The target is a bacterial DUF7831 domain-containing protein, of which the sequence here may be a single domain. The binding site is built mostly from loops, mixing exposed hydrophobic side chains with charged residues and accessible backbone. The binder is a largely helical 93-residue minibinder.

Target sequence: MPVEYVARYSREEIRSHPQALYVFGDNFVERGLGGQAAAARGEPNAVGIATKRAPSLVTNAFLTDADLARLQQHATPALDRLREHLAAGGTVVMPADGIGTGLAQMPDRAPACWRWLCDQLARLGIENPKGAL

Starting binder: VDDVNFDDEDSVEEFYEALKDKSQDEIMELFKESLDRVSTAQQYANLFYVISLALSDENLLKALKSFRRKMSREDFKQFVKEEGVDRSFVPWR

Predicted structure:
């Protein structure tokens, strides 16, 4: 399967599949242990895509559509890596609940960023969240 | 993790680094212990900083309720304002 969906990552799972790329929701400062980052951050086969500015529940930590260019700049290397990996026949693993969903609230706070991100993932054959297409 | 000085930024960063290999449940227990030991606005701010890095958003919501229970209503309102906690997450009721 070129794209697989998993409900919850473990660091053991990620390390057991070094040939698969695991996507996780990240932030512009690339810090924190929340969510999928708890298992993924620091692993060589993990790929982060920012869905927030920073870890926190403060207003300034959330993306808005003013961040669109910054999101595009942050995400493009990750999306390029995913594209190349899939083209080579490699497996990409996504959180089944998606990235930017839940308490990141991208659909509500940053609808243009959300549409752009989901469109970019869809062009790779990746559903965000699983079942969105 | 035992001797965190919540008035010292270096001590707070060392605390965060020590949390990297701990489960969310372990981090929540250490948070509760830390909350019992702090009392000033600066200490609350520094504790909130580290748990914002360390906890999942779901657990961070629970932690906000713990801050609310620890503080007076007026102190909690000031804390929320000063930290900039988004209104949608503030547990007023």
């Amino acid at each position: 399967m070129p794209v697989e969906y998993v409900a919850r990552y473990s660091r053991e799972e990620i390390r057991s599949h070094p040939q698969a790329l695991y996507v996780f929701g990240d932030n512009f400062v690339e810090r924190g242990l929340g969510g999928q980052a708890a298992a993924a951050r620091g692993e060589p086969n993990a790929v982060g895509i920012a869905t927030k500015r920073a870890p926190s529940l403060v207003t300034n930590a959330f993306l808005t559509d003013a961040d669109l260019a910054r999101l595009q700049q942050h995400a493009t290397p990750a999306l390029d890596r995913l594209r190349e990996h899939l083209a080579a026949g490699g497996t990409v693993v996504m959180p089944a609940d998606g990235i930017g969903t839940g308490l990141a609230q991208m659909p509500d706070r940053a609808p243009a960023c959300w549409r752009w991100l989901c469109d970019q993932l869809a062009r790779l054959g990746i559903e965000n969240p699983k079942g969105a297409l | 993790v035992d001797d965190v000085n919540f008035d010292d930024e270096d001590s707070v960063e060392e605390f965060y680094e020590a949390l990297k290999d701990k489960s969310q449940d372990e981090i929540m227990e250490l948070f509760k212990e830390s909350l019992d030991r702090v009392s000033t606005a600066q200490q609350y701010a520094n504790l909130f900083y580290v748990i914002s890095l360390a906890l999942s958003d779901e657990n961070l919501l629970k932690a906000l309720k713990s801050f609310r229970r620890k503080m007076s209503r007026e102190d909690f309102k000031q804390f929320v304002k000063e930290e900039g906690v988004d209104r949608s997450f503030v547990p007023w009721r």

The structures are computed, as is every verdict on whether an edit strengthens binding, weakens it or leaves it alone; nothing is measured.

At the start, the binder's helices 1 and 3 meet the target around Arg31, Leu33 and Pro55, while helix 4 and the loop near the C-terminus gather around target Leu57. Each round edits the reference, the best design so far. Both chains have a residue 57, so watch which is meant.

Round 1. What do Y49E and D57E do? Binder Tyr49, in helix 3, hydrogen-bonds to target Arg31. Binder Asp57, in helix 4, forms a salt bridge with target Lys52 and lies against target Leu57 and Leu103.

Prediction: Computed binding falls sharply, and the starting design remains the reference. No reliable pose emerges. The longer acid at 57 may sit badly beside the leucines, but Glu49 could also be responsible.

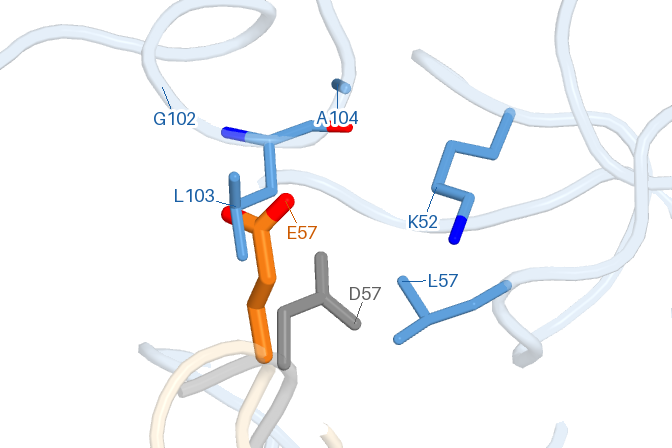
D57E laid onto the starting pose near target Lys52, Leu57 and Leu103, with the old side chain gray, the new one orange and target residues blue. In every panel, a dashed line is a polar contact in that particular model; the discussion ignores those that don't recur across predictions.

Round 2. How do L60Q and E83Q fare? Binder Leu60, in helix 4, rests on target Ser56 and Leu57; Glu83, in helix 5, grazes target Val58.

Prediction: The design ranks far higher and becomes the reference. Gln60 still lies against target Leu57 and adds a hydrogen bond to the Pro55 backbone, while Gln83 stays peripheral. Binder Phe89 also reaches target Leu103, though binder Ser52 loses its hydrogen bond to Ser56. Satisfying exposed backbone plausibly explains the gain, but removing the charge at 83 may contribute.

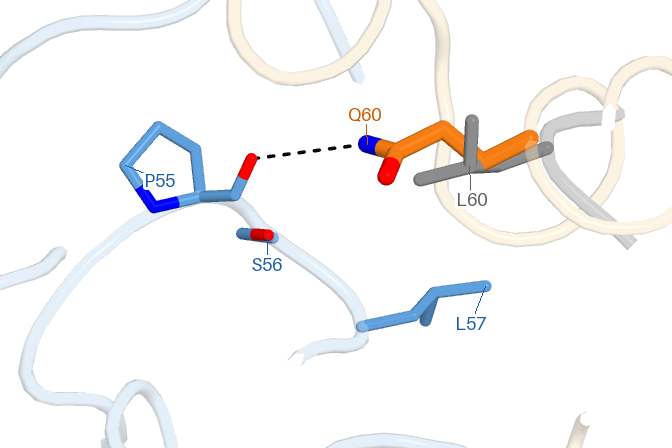
L60Q beside target Pro55, Ser56 and Leu57.

Round 3. What follows from L19I and Q83N? Binder Leu19, in helix 1, brushes target Leu33, and Gln83 brushes Val58.

Prediction: Computed binding drops steeply, and neither edit is kept. Asn83 still brushes Val58, but Ile19 makes no lasting contact and binder Tyr16 slips off Leu33. Both new residues suit helices less well, so the binder's own shape may suffer.

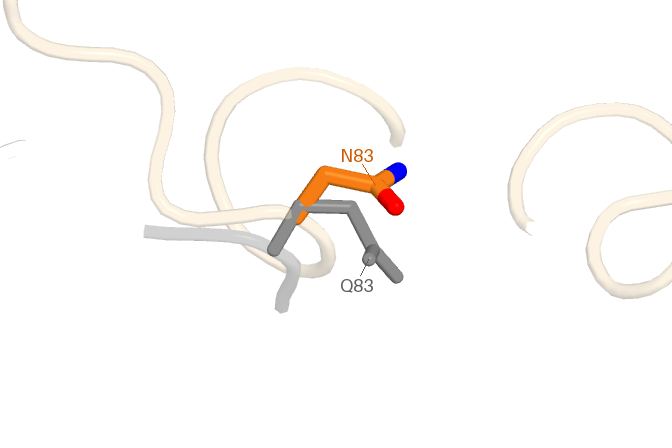
Q83N, with no target residue near enough to be drawn.

Round 4. What about D86A and F89I, both in the binder's C-terminal loop? Asp86 pairs with target Arg109, hydrogen-bonds to Thr59 and makes a backbone hydrogen bond with Leu57. Phe89 covers target Leu57, Phe62 and Leu103.

Prediction: The variant ranks far lower, without a dependable pose, and is dropped. Alanine cannot make the acid's side-chain bonds, and isoleucine offers less surface than a ring. Either could loosen the loop.

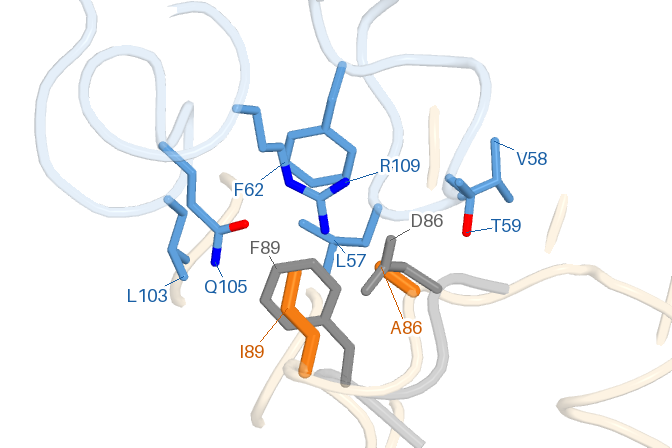
D86A and F89I near target Leu57, Thr59, Phe62, Leu103 and Arg109.

Round 5. Where do L19V and E58K lead? Binder Leu19 lightly touches target Leu33, and Glu58, in helix 4, lightly touches Leu103.

Prediction: Computed binding goes far down, no convincing pose is found, and the reference stands. Such faint contacts explain little. As in round 3, a beta-branched residue at 19 may disturb helix 1, though the charge reversal could matter too.

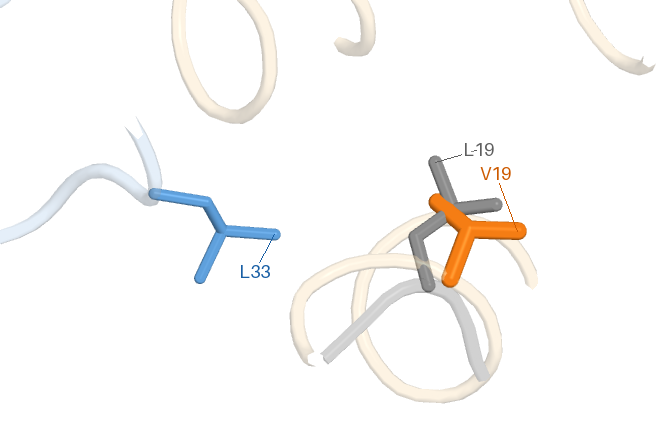
L19V laid onto the reference pose beside target Leu33.

Round 6. What is the effect of N5D and L61V? Binder Asn5 sits in a loop without steady target contact; Leu61, in helix 4, leans on target Leu57.

Prediction: The ranking holds about level, so the reference stays. Asp5 remains uninvolved, and the shorter Val61 only skims target Leu57 and Leu103. Binder Glu58 settles against Leu103 and Ser88 bonds to Arg109, perhaps compensating, while Tyr49 loses its bond to Arg31.

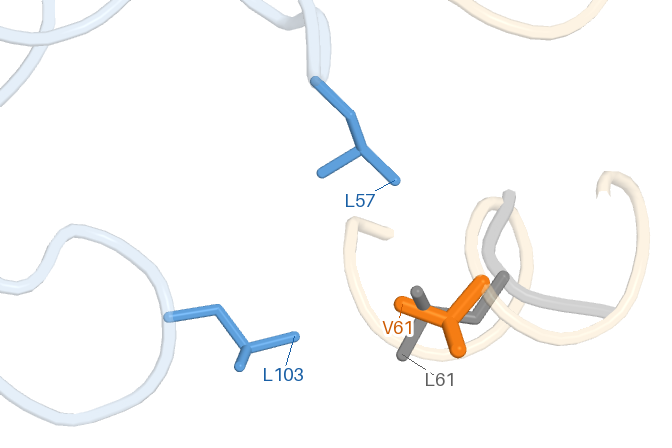
L61V near target Leu57 and Leu103.

Round 7. How does the design respond to Q24F and L64F? Binder Gln24, in helix 2, grazes target Leu33, and Leu64, in helix 4, grazes target Leu57.

Prediction: It is predicted to bind much more weakly and is set aside. Phe24 finds no stable partner. Phe64 presses on target Leu57, but binder Asp57 loses that same contact, so the ring may displace existing packing.

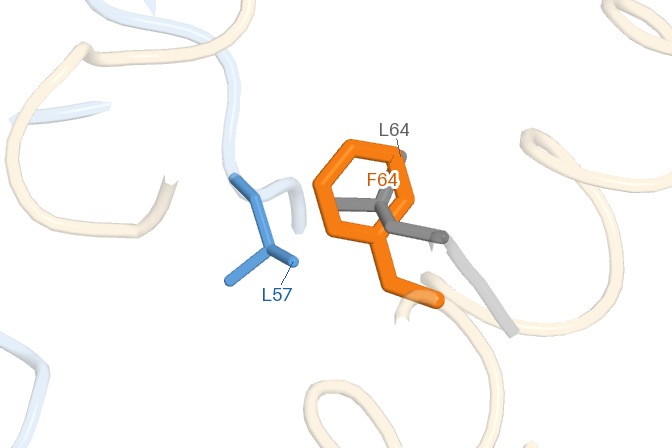
L64F beside target Leu57.

Round 8. What comes of Y49K and S88Q? Binder Tyr49 hydrogen-bonds to target Arg31, while Ser88, in the C-terminal loop, just reaches Arg109.

Prediction: Computed binding goes up, and both edits enter the reference. Lys49 has no steady target contact, so the tyrosine's bond appears dispensable. The longer Gln88 hydrogen-bonds to target Gln105, which may help, although the two edits cannot be separated.

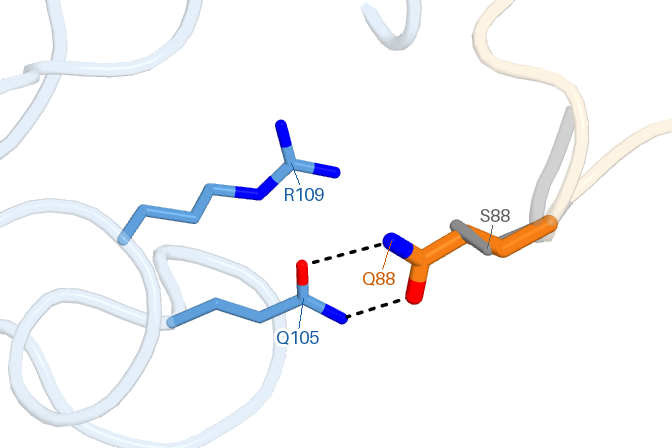
S88Q near target Gln105 and Arg109.

Round 9. What happens with A45K and Q88K? Binder Ala45, in helix 3, has no regular target contact; Gln88 bonds to target Gln105.

Prediction: Computed binding is essentially unchanged, and the reference is retained. Lys45 stays clear of the target, while Lys88 lies against Gln105. Packing can apparently substitute for the hydrogen bond.

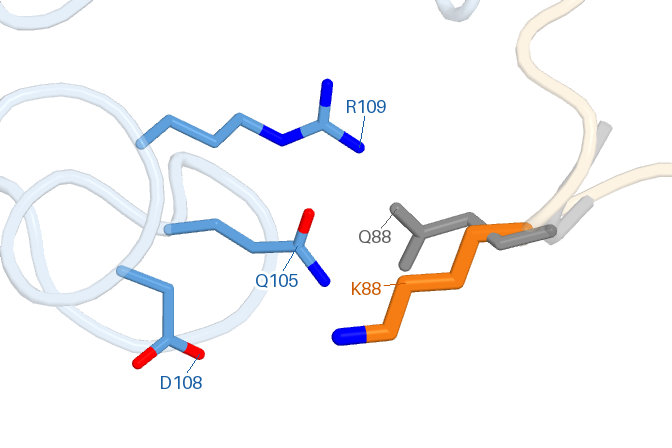
Q88K near target Gln105, Asp108 and Arg109.

Round 10. And E58M with Q88W? Binder Glu58 skims target Leu103, and Gln88 has its bond to Gln105.

Prediction: The variant ranks about the same and is not adopted. Met58 also skims Leu103, and Trp88 only brushes Gln105 and Arg109. Both positions seem to lie at the rim, where extra hydrophobic surface is hardly buried.

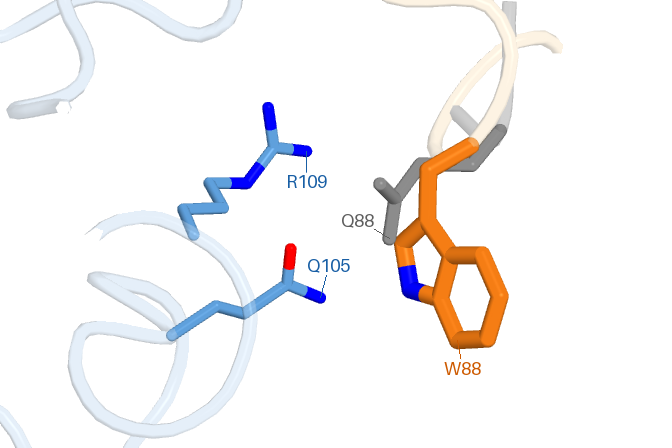
Q88W near target Gln105 and Arg109.

Round 11. What do V1S and D57L bring? Binder Val1 makes no lasting target contact. Binder Asp57 pairs with target Lys52 and sits against target Leu57 and Leu103.

Prediction: This design is predicted to bind more tightly and takes over as the reference. Binder Leu57 gives up the salt bridge but nestles against target Lys52, Ser56, Leu57 and Leu103, while binder Ser52 leaves Ser56. Ser1 remains uninvolved, making leucine the likelier cause: burying a charge beside hydrophobic residues can cost more than a salt bridge repays.

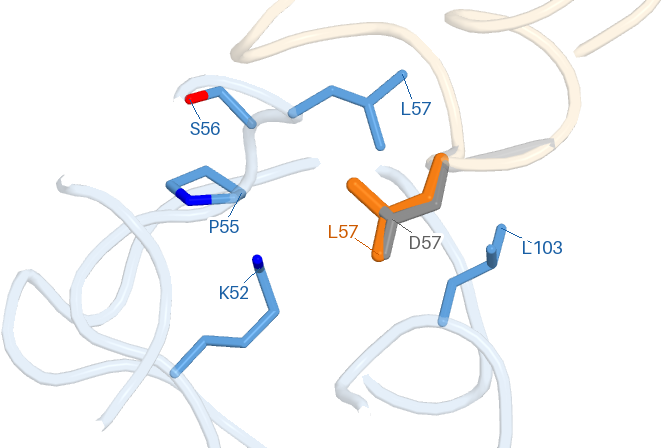
D57L among target Lys52, Ser56, Leu57 and Leu103.

Round 12. How do Q24A and L57F compare? In the current reference, binder Gln24 hydrogen-bonds to the backbone of target Leu33. Binder Leu57 contacts target Lys52, Ser56, Leu57 and Leu103.

Prediction: Computed binding goes down, so both are discarded. Ala24 loses the bond, and binder Tyr16 leaves Leu33. Phe57 keeps the target leucines but not Lys52 or Ser56, suggesting that a flat ring fits less well. Either edit could explain the decline.

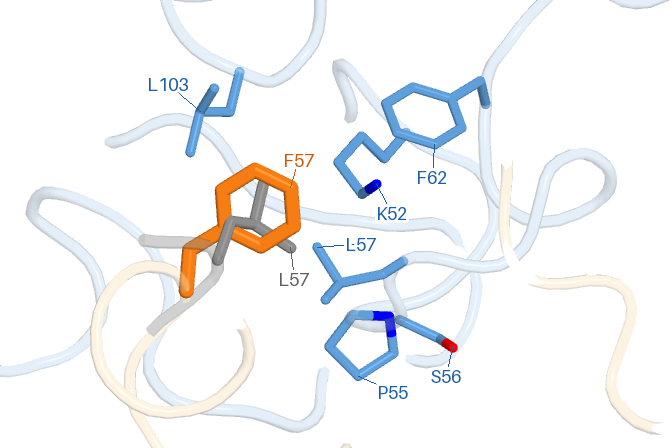
L57F near target Lys52, Ser56, Leu57 and Leu103.

Round 13. What results from L57W and Q88Y? Binder Leu57 sits among target Lys52, Ser56, Leu57 and Leu103; Gln88 bonds to Gln105.

Prediction: The ranking plunges, no trustworthy pose appears, and the reference holds. Since position 88 accepted a large ring in round 10, crowding by Trp57 is the stronger suspect.

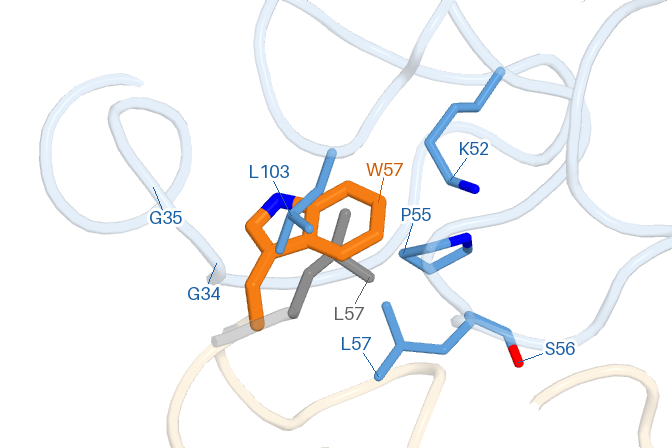
L57W near target Lys52, Pro55, Ser56, Leu57 and Leu103.

Round 14. What if Q60L and Q88S restore two starting residues? Binder Gln60 bonds to the target's Pro55 backbone and rests on its Leu57; Gln88 bonds to Gln105.

Prediction: Computed binding is much weaker, and both glutamines stay. Leu60 lies against target Ser56 and Leu57 but cannot hydrogen-bond through its side chain, and Ser88 merely grazes Arg109. Binder Gln24 also loses its backbone partner. Given the tolerance at 88, losing Gln60 probably matters more.

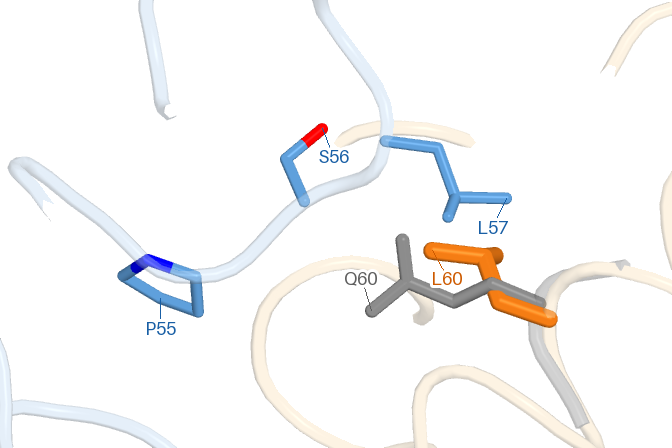
Q60L beside target Pro55, Ser56 and Leu57.

Round 15. Where do Q60H and L64F leave the design? Binder Gln60 contacts the target's Pro55 backbone and Leu57, which binder Leu64 also brushes.

Prediction: It ranks far lower and is not kept. His60 touches target Leu57 but misses the backbone bond, and Phe64 has no steady contact. Binder Leu57 loses target Lys52 and Ser56, and Gln24 loses its bond. Histidine may lack glutamine's reach and flexibility, though Phe64 also accompanied the drop in round 7.

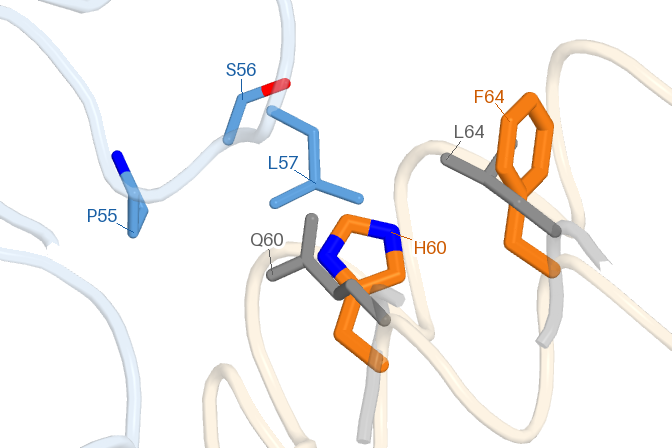
Q60H and L64F near target Pro55, Ser56 and Leu57.

Round 16. What is the outcome of Q24R and Q60F? Both binder glutamines hydrogen-bond to target backbone, Gln24 at Leu33 and Gln60 at Pro55.

Prediction: Computed binding collapses, with no credible pose, and the reference is unchanged. Phenylalanine cannot supply the bond to Pro55, while arginine brings length and positive charge near a loop that already carries Arg31. Either may be costly.

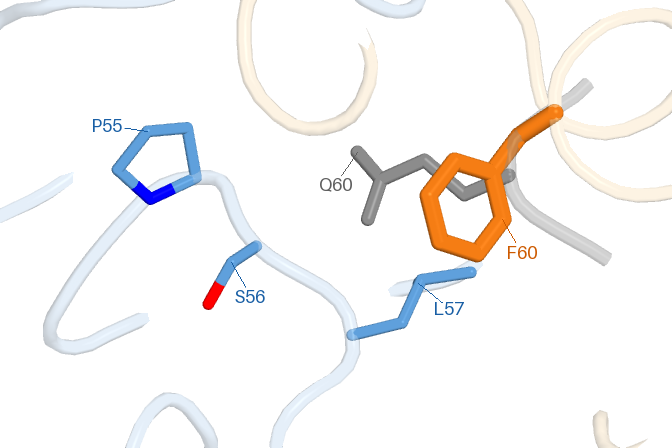
Q60F beside target Pro55, Ser56 and Leu57.

Round 17. What do V85Y and F89L do to the C-terminal loop? Binder Val85 lightly touches target Leu57, Val58 and Thr59; Phe89 spans target Leu57, Phe62 and Leu103.

Prediction: Much weaker binding is predicted, so neither carries forward. Tyr85 lies against target Leu57 and Val58, but Leu89 retains only Phe62, and binder Gln88 loses Gln105. As with isoleucine earlier, a smaller aliphatic residue at 89 seems unable to cover the patch, though Tyr85 may also shift the loop.

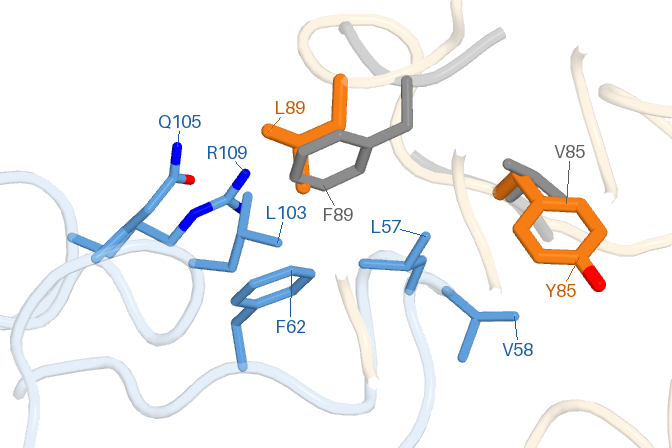
V85Y and F89L near target Leu57, Val58, Phe62 and Leu103.

Round 18. How do L64M and F89Y turn out? Binder Leu64 grazes target Leu57, while Phe89 covers target Leu57, Phe62 and Leu103.

Prediction: The variant ranks lower, and the reference stands. Met64 still grazes target Leu57. Tyr89 keeps the ring's contacts and adds hydrogen bonds to Gln105 and the Leu103 backbone, but binder Glu13 loses its salt bridge with target Arg31. The local contacts do not explain the decline; new hydrogen bonds need not mean a net gain.

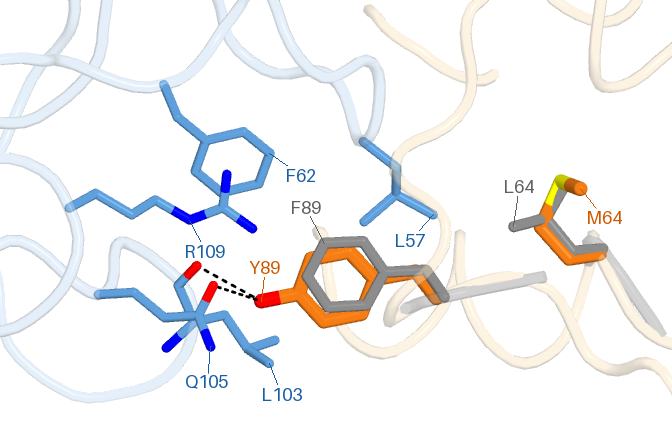
L64M and F89Y near target Leu57, Phe62, Leu103 and Gln105.

The best design overall comes from round 11 and carries V1S, Y49K, D57L, L60Q, E83Q and S88Q. It ranks far above the start, with a confidently modelled interface.

Final binder: SDDVNFDDEDSVEEFYEALKDKSQDEIMELFKESLDRVSTAQQYANLFKVISLALSLENQLKALKSFRRKMSREDFKQFVKEQGVDRQFVPWR

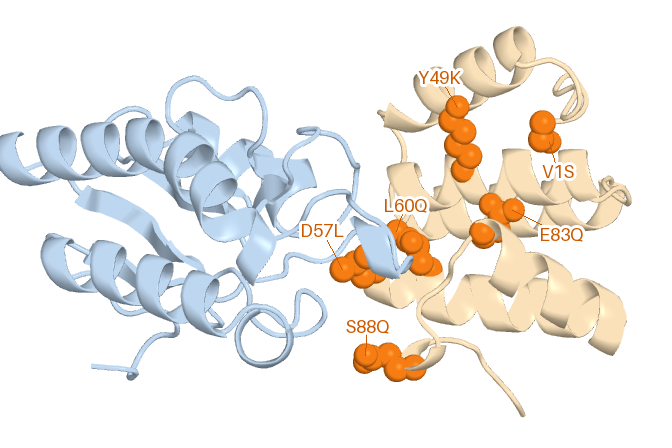
The final complex, with the target pale blue, the binder pale orange and side chains that differ from the start as orange spheres.

For this target, the predictions favor hydrophobic cover over its Leu57, Phe62 and Leu103, supplied by leucine at binder 57 and phenylalanine at 89, with Leu61 alongside. They also favor polar side chains that reach exposed target backbone: Gln60 to Pro55 above all, and probably Gln24 to Leu33.

The modelled interface also retains binder Asp86 against target Thr59 and Arg109, and backbone hydrogen bonds from binder Leu53, Gly84 and Asp86. Binder Glu13 pairs with target Arg31, Tyr16 and Lys20 lie against Leu33, and Phe48 meets Val58, although these four were never edited. Position 88 tolerates several long side chains.

The predictions argue against acids or large rings at binder 57, and against leucine or rings at 60. They also disfavor smaller aliphatic residues or tyrosine at 89, phenylalanine at 64 and beta-branched residues at 19. Because the edits always came in pairs, these preferences are inferences, firmest where several rounds agree.